Reshaping a nanobody against ribosomal protein uL23

The starting design was a 119-residue nanobody set against bacterial uL23, a protein of the large ribosomal subunit. No binding was measured for this account; every structure and effect is a prediction.

Target: MKNMYSVLQGPCLTEKANLQQEMGNKVVFKVHPDANKIEIRKAVESMFKVKVRDVKTVSMPGKQKRVGKHFGRTQDWKKAYVTLAEGEINFVDEL

Starting nanobody: ELQLVESGGGLVQAGGSLTVSCAASGFTLEDANVGWSRQAPGKERELVAAIIFKDYIKYADTVKGRFTISRDNAKNTLYLQMNSLKPEDTAMYYCAKLDYDGGKLLAYWGQGTQVTVSG

Modelled complex:
């Protein structure tokens, strides 16, 4: 069984603001770059006890970054646009 | 069996610091959404800090910059470091395990530890 925390890495805060303008049934997550749509659906449904209608993904390359005297690269990541069959997810950051 | 045991509360002067602890059993803190709630006399309980998705940390605006949530996975213990304490922070502080049902956040909490800020 895939660990939900190996798939879902957190909400995408910028996309959350955009979703508040559109509709409450869409949620955007940062996910592991190797996660596929089936794994993402299962993780969201398991963690939040909801039904998912659709998952769309966009792969995002890491960016080069200076850390002190050294150059590094941020980790690649994947953005998942999740549409719920009904309702919404209330994150703790909306407290 | 799930248990959350808070400790470390007490009396502290305004401007001071205090750390409260929560020993968890029956589940692994690292694998769960967890946090701290507080309830002042005559007021509703509020969630003040949480760790979700293993590493995503969120604070209530009223404590942001002053409180720090952390965990020690080897000890299965959750912490809340509270700095620059104000009389308004006086409350019973509860450790919480956070679950979702139908997209709504639910909390399971312990007995709490009293924090009193004087001055």
């Amino acid at each position: 069984m895939k660990n939900m925390y190996s798939v879902l890495q957190g909400p995408c805060l910028t996309e959350k603001a955009n979703l508040q303008q559109e509709m409450g049934n869409k949620v955007v997550f940062k996910v592991h770059p190797d996660a596929n749509k089936i794994e993402i659906r299962k993780a969201v449904e398991s963690m939040f006890k909801v039904k998912v209608r659709d998952v769309k993904t966009v792969s995002m390359p890491g960016k080069q970054k200076r850390v002190g005297k050294h150059f590094g690269r941020t980790q690649d990541w994947k953005k998942a646009y999740v549409t719920l069959a009904e309702g919404e997810i209330n994150f703790v950051d909306e407290l | 069996e799930l248990q959350l045991v808070e400790s470390g509360g007490g009396l502290v002067q305004a401007g001071g610091s205090l750390t409260v602890s929560c020993a968890a059993s029956g589940f692994t803190l690292e694998d769960a959404n967890v946090g701290w709630s507080r309830q002042a006399p005559g007021k509703e309980r509020e969630l003040v800090a949480a760790i979700i998705f293993k590493d995503y940390i969120k604070y209530a605006d009223t404590v942001k910059g002053r409180f720090t949530i952390s965990r020690d996975n080897a000890k299965n213990t959750l912490y809340l470091q509270m700095n620059s304490l104000k009389p308004e922070d006086t409350a019973m502080y509860y450790c919480a395990k956070l679950d979702y049902d139908g997209g709504k956040l639910l909390a399971y909490w312990g007995q709490g530890t009293q924090v009193t800020v004087s001055g």

Residues are numbered sequentially along each chain, not by an antibody scheme. In the nanobody's CDR2, F53 lay in a largely hydrophobic patch formed by target L8, Q9, G10, P11, F29, M47, F48 and F91. CDR3 made backbone hydrogen bonds around target F48 and K49, CDR1 reached target Y5, and several side chains gathered around target V92. This design was the first reference, meaning the best so far, on which each step was built and against which it was judged.

Step 1 was F53→T + K54→Y + G103→I. F53 had filled the patch, K54 had grazed target Y5, and G103 had bonded to the backbone of target F48 and N90. Predicted binding versus the reference was weaker. No reliable pose emerged; threonine may have been too small for the patch, or isoleucine too bulky for the loop.

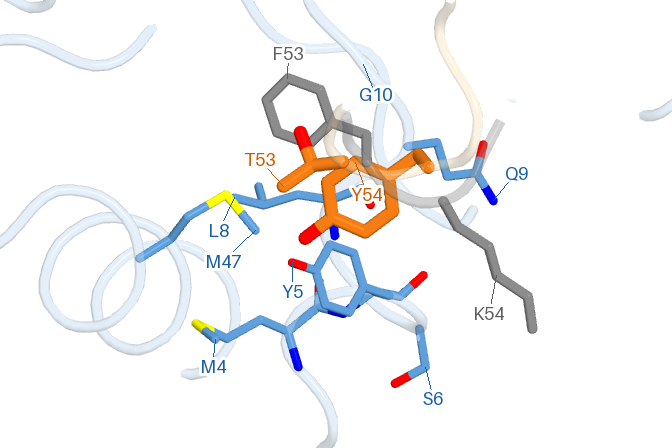
F53→T + K54→Y laid onto the earlier pose near target Y5, L8 and M47, with old side chains gray, new ones orange and target residues blue. Each close-up shows one of several predicted models, with close polar atoms joined by dashes; the text follows the consensus of the predictions, so the two can differ.

Step 2, D31→M + G102→Q + G103→T, changed residues whose backbones had bonded to target Y5, F48, K49 and N90. It weakened predicted binding. The nanobody could not be placed with confidence, perhaps because CDR3 needed glycine's flexibility at 103.

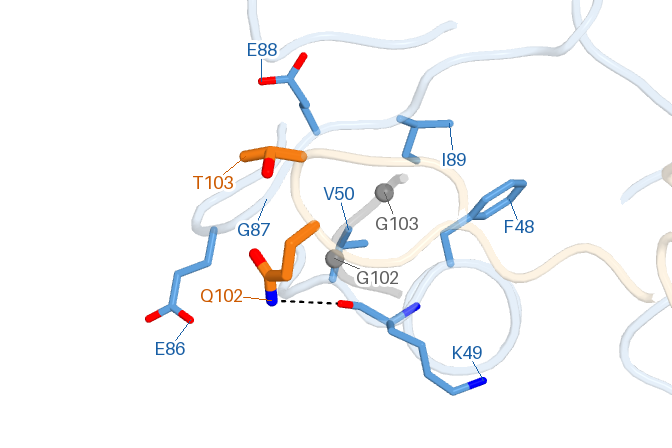
G102→Q + G103→T beside target F48, K49 and E88.

In step 3, N33→W + F53→V + K58→H replaced the patch residue, a faint contact with target Y5, and a lysine lying against target V92 and D93. The modelled nanobody probably bound less tightly. Its position was uncertain, and short, branched valine may have underfilled the patch.

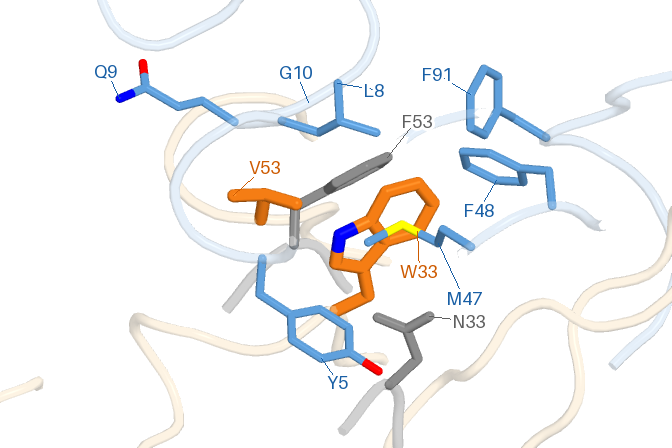
F53→V + N33→W near target Y5, L8, F48 and F91.

Step 4 tried D31→T + Y56→F, at residues touching target Y5 and P11, respectively. With these in place, the nanobody appeared to match the reference in predicted binding, and neither was kept. T31 retained the backbone bond and leaned on target Y5, while F56 still covered target P11, suggesting that the tyrosine hydroxyl was dispensable.

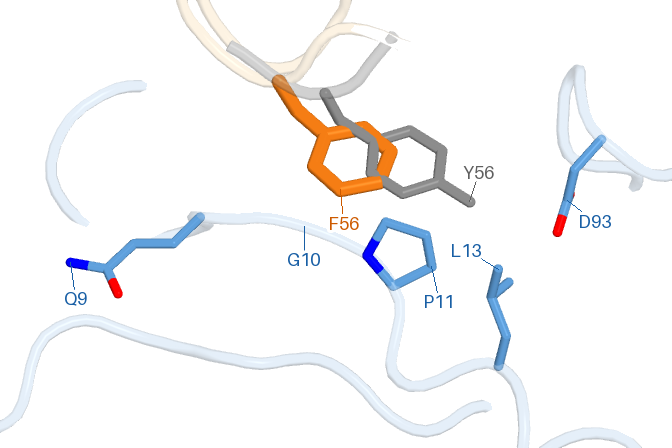
Y56→F beside target G10, P11 and L13.

Step 5, N33→D + F53→Y + G103→S, revisited the light contact with target Y5, the patch, and the glycine bonded to target F48 and N90. Against the reference, computed binding was weaker. No dependable pose explained why, though burying a hydroxyl among nonpolar residues can be costly.

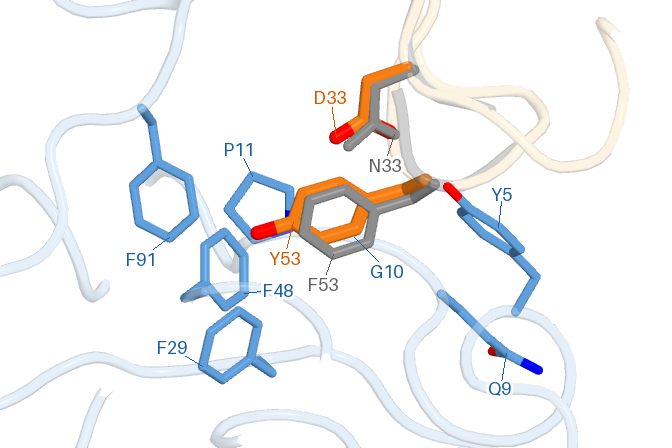
F53→Y + N33→D laid onto the earlier pose near target Y5, F29 and F91.

Step 6 made F53→M + D55→N. F53 had occupied the patch, whereas D55 had no lasting contact. The pair strengthened predicted binding and became the reference. M53 reached nearly the same target residues, and N55 remained free. Flexible, nonpolar methionine may have fitted the patch better than a rigid ring.

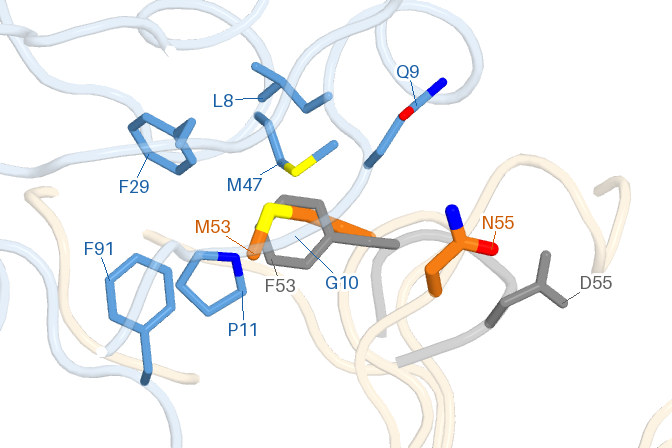
F53→M + D55→N with target L8, F29, M47 and F91.

Step 7 was D31→E + M53→F. D31 had bonded to and rested against target Y5, and M53 had held the patch. This probably left the modelled nanobody less tightly bound. F53 recovered its former contacts, but E31 only brushed target Y5. The result fitted a preference for methionine, although the loosened CDR1 contact could also have mattered.

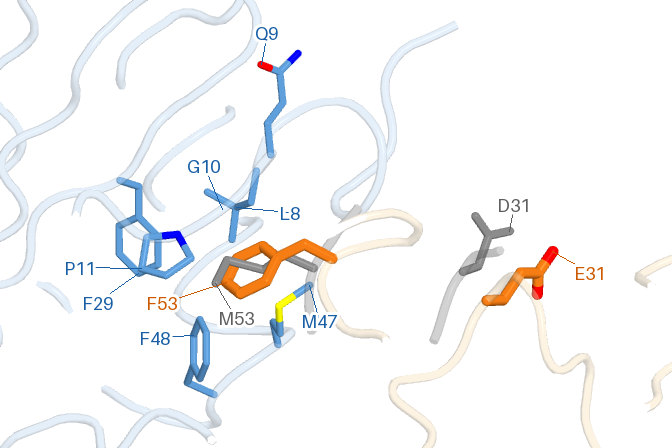
M53→F + D31→E with target L8, P11, F29 and F48.

Step 8 introduced I52→R + Y59→F + G102→R. I52 had skimmed target V92, Y59 had no stable partner, and G102 had bonded to the backbone of target K49. The nanobody was predicted to outbind the reference, and replaced it. R52 formed a salt bridge with target E94 and a hydrogen bond to the backbone of target L95, which F59 grazed. R102 bonded through its backbone to target F48 and K49. Elsewhere, K54 and K58 gained bonds to target L8 and E94, respectively, while bonds to target N90 disappeared. A long, positive side chain at 52 plausibly suited the target's acidic tail.

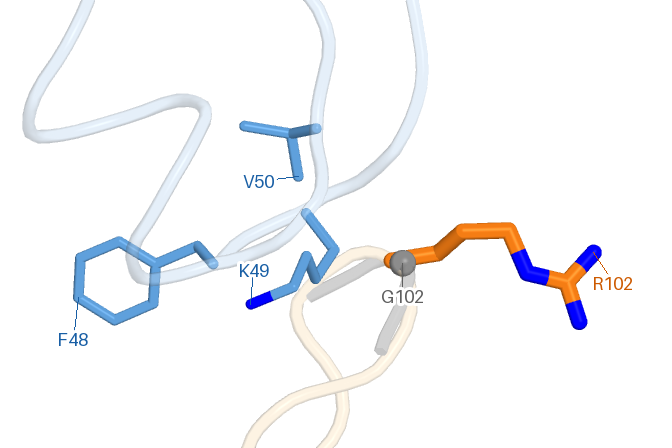
G102→R beside target F48, K49 and V50.

Step 9, D31→Y + R52→I, changed the residues hydrogen-bonded to target N3 and to that tail. Predicted binding was weaker than the reference's. Y31 lay against target Y5 without the N3 bond, and I52 found no steady partner. Losing these polar contacts likely outweighed backbone bonds gained elsewhere.

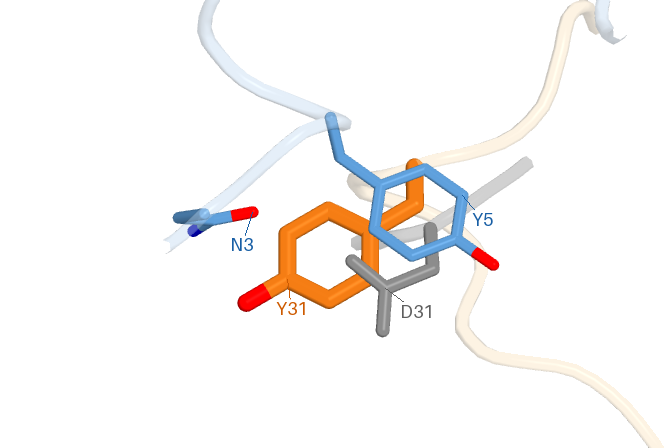
D31→Y beside target N3 and Y5.

In step 10, Y56→V + K58→S + Y100→S shortened side chains that had met target P11, the tail, and target M47 and F48, respectively. It greatly weakened predicted binding. No trustworthy pose remained, possibly because so much packing surface went at once.

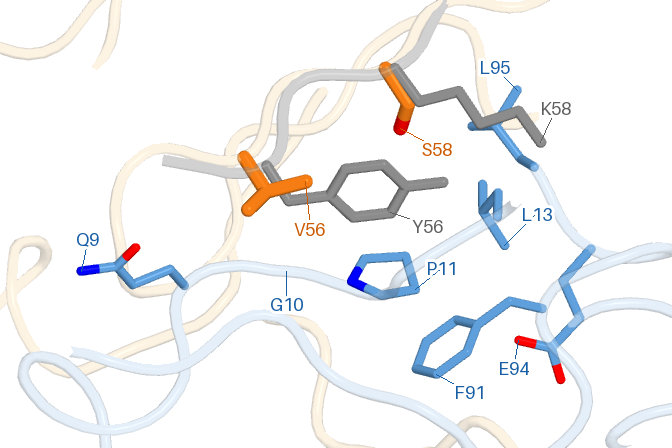
K58→S + Y56→V laid onto the earlier pose near target P11, E94 and L95.

Step 11 was A32→S + D101→S + R102→G. A32 had brushed target Y5, and D101 had brushed target F48 and K49, to which R102 was bonded. The modelled nanobody probably bound about as tightly, so the reference stayed. Both serines remained peripheral and G102 kept the bond to target K49, suggesting that the arginine side chain was not essential.

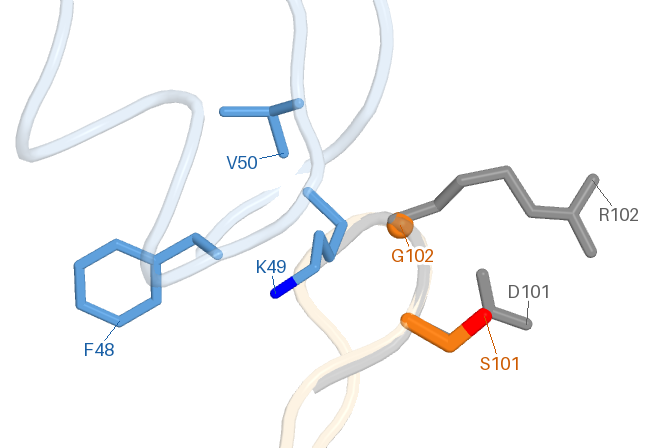
R102→G + D101→S beside target F48, K49 and V50.

Step 12 tried G103→W + K104→T. G103 had bonded to the backbone of target F48, and K104 had scarcely reached target E88. With these in place, the nanobody appeared to fall far short of the reference in predicted binding. Its placement was unresolved; tryptophan may have crowded a close approach between backbones.

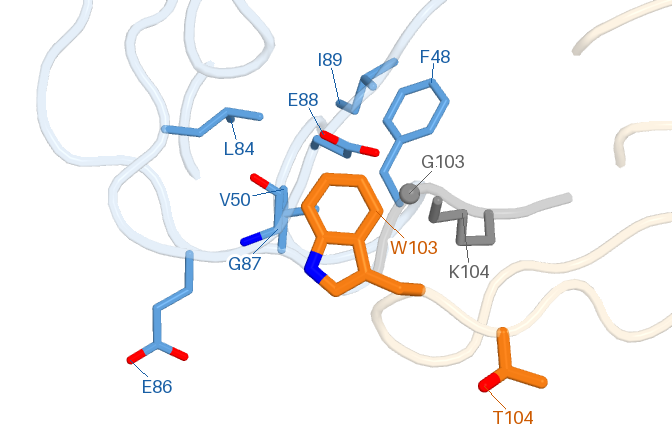
G103→W + K104→T laid onto the earlier pose near target F48, E88 and I89.

Step 13, A32→G + Y56→W, altered a faint contact with target Y5 and the ring resting on target P11. Computed binding versus the reference was stronger, and both mutations were carried forward. G32 stayed marginal, W56 spread across target G10, P11 and F91, and K58 gained a bond to the backbone of target L95. The larger ring likely helped by covering more nonpolar surface.

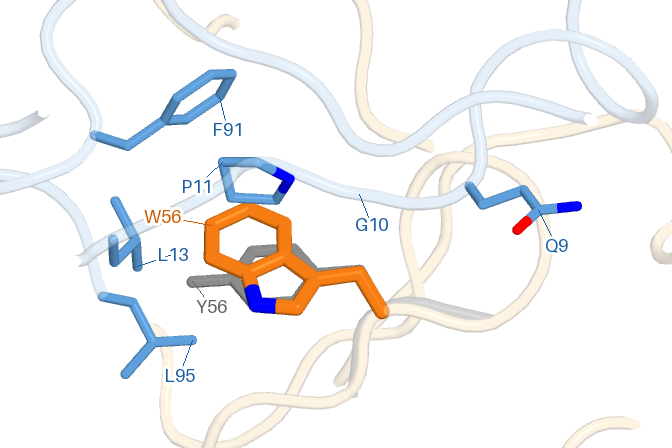
Y56→W beside target G10, P11 and F91.

Step 14 made N33→K + R102→Q. N33 had grazed target Y5 and M47, while R102 had bonded to target F48 and K49. The pair sharply weakened predicted binding. Without a reliable pose the cause was unclear, though lysine may have been poorly accommodated beside the patch.

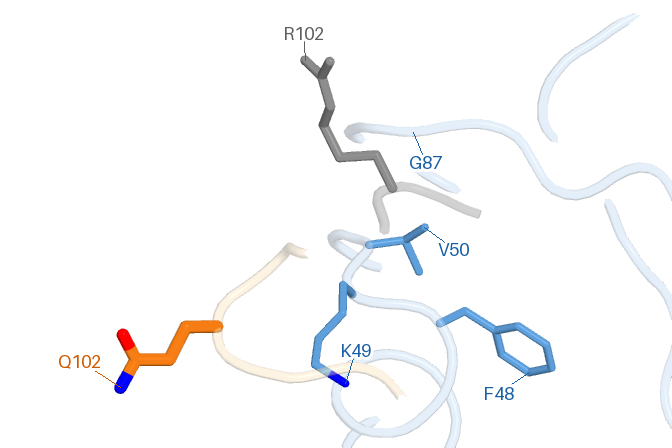
R102→Q laid onto the earlier pose near target F48, K49 and G87.

In step 15, G32→Q + M53→L + Y100→V changed a neighbor of target Y5, the patch residue, and the ring on target M47 and F48. This probably left the modelled nanobody far less tightly bound. No clear pose emerged. Branched leucine and valine may have lacked the reach of the residues they replaced.

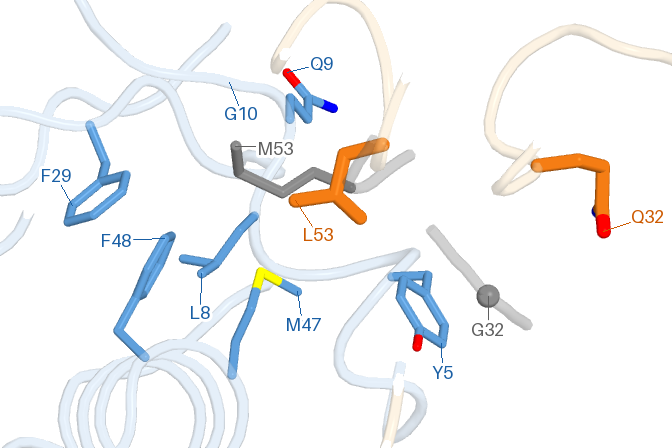
M53→L + G32→Q near target Y5, L8, F29 and M47.

Step 16, Y100→L + G103→R, replaced that same ring and the glycine bonded to target F48. The nanobody was predicted to underperform the reference by a wide margin. It could not be positioned reliably, and losing either the flat ring or the glycine could have been responsible.

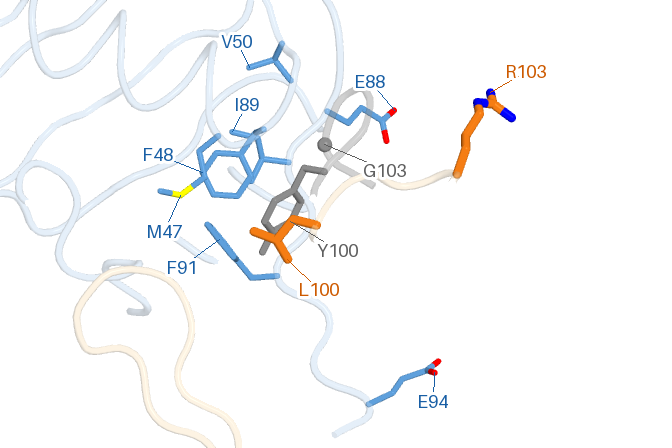
Y100→L + G103→R near target M47, F48 and E88.

Step 17 was W56→V + G103→K. W56 had covered target G10, P11 and F91, and G103 had bonded to target F48. Predicted binding versus the reference was much weaker. The pose was uncertain, but the result fitted a need for a ring at 56, glycine at 103, or both.

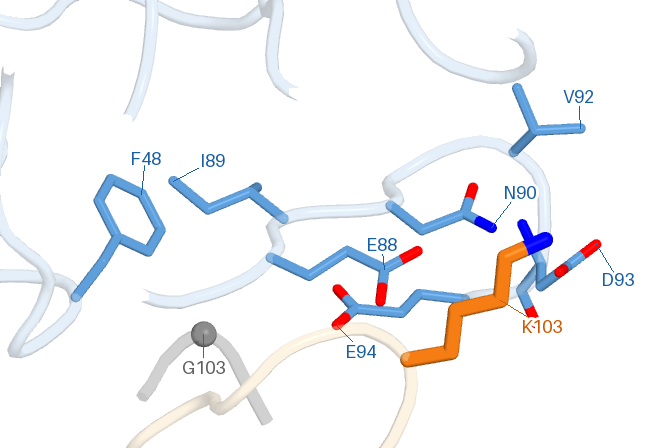
G103→K laid onto the earlier pose near target F48, E88 and N90.

Step 18 tried N55→D + L106→I + A107→Q. N55 had lightly touched target Q9, and the others had no persistent contact. The mutations strengthened predicted binding and were kept. D55 still only grazed target Q9, I106 and Q107 remained free, and the R52 salt bridge and some hydrogen bonds were lost. The contacts did not explain this gain.

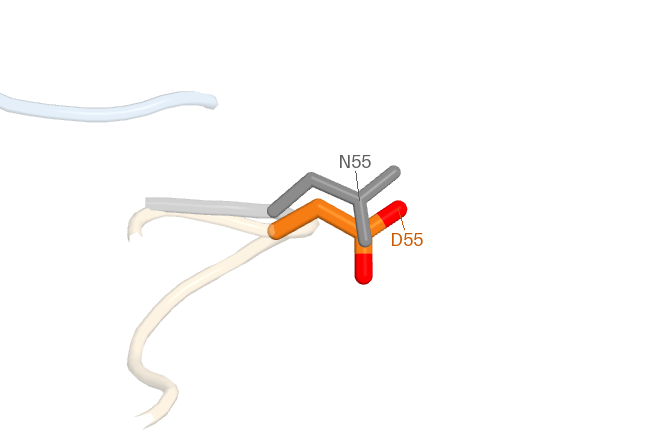
N55→D, with no target residue close enough to be drawn.

Step 18 gave the best design overall, predicted to be far better than the start and with a confidently modelled interface. It carried A32→G + I52→R + F53→M + Y56→W + Y59→F + G102→R + L106→I + A107→Q, position 55 having returned to aspartate.

Final nanobody: ELQLVESGGGLVQAGGSLTVSCAASGFTLEDGNVGWSRQAPGKERELVAAIRMKDWIKFADTVKGRFTISRDNAKNTLYLQMNSLKPEDTAMYYCAKLDYDRGKLIQYWGQGTQVTVSG

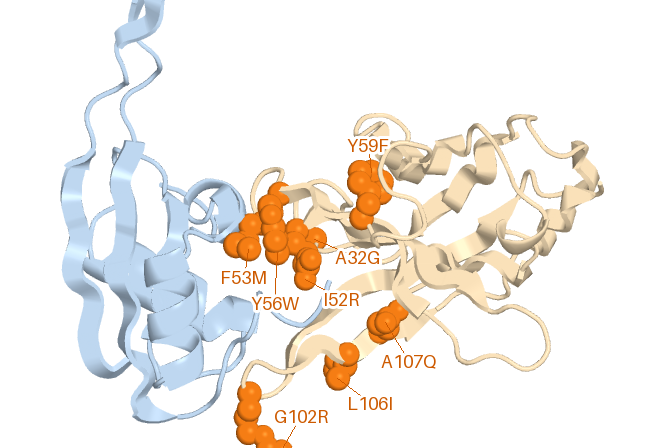
The final complex, with the target pale blue, the nanobody pale orange and side chains that differ from the start as orange spheres.

For this target, the predictions favored a binder with a nonpolar center: flexible methionine at 53 in the patch, a broad aromatic at 56 over target P11 and F91, and tyrosine at 100 against target M47 and F48. Around it, they favored long, positive R52 and K58 bonding to the target's tail, D31 beside target N3 and Y5, and backbone hydrogen bonds from binder positions 54, 102 and 103. They disfavored designs that replaced G103 or N33, put glutamine at 102, put tyrosine or a branched side chain at 53, or removed the ring at 56 or 100. Because mutations always came in groups, each single-position preference remains an inference.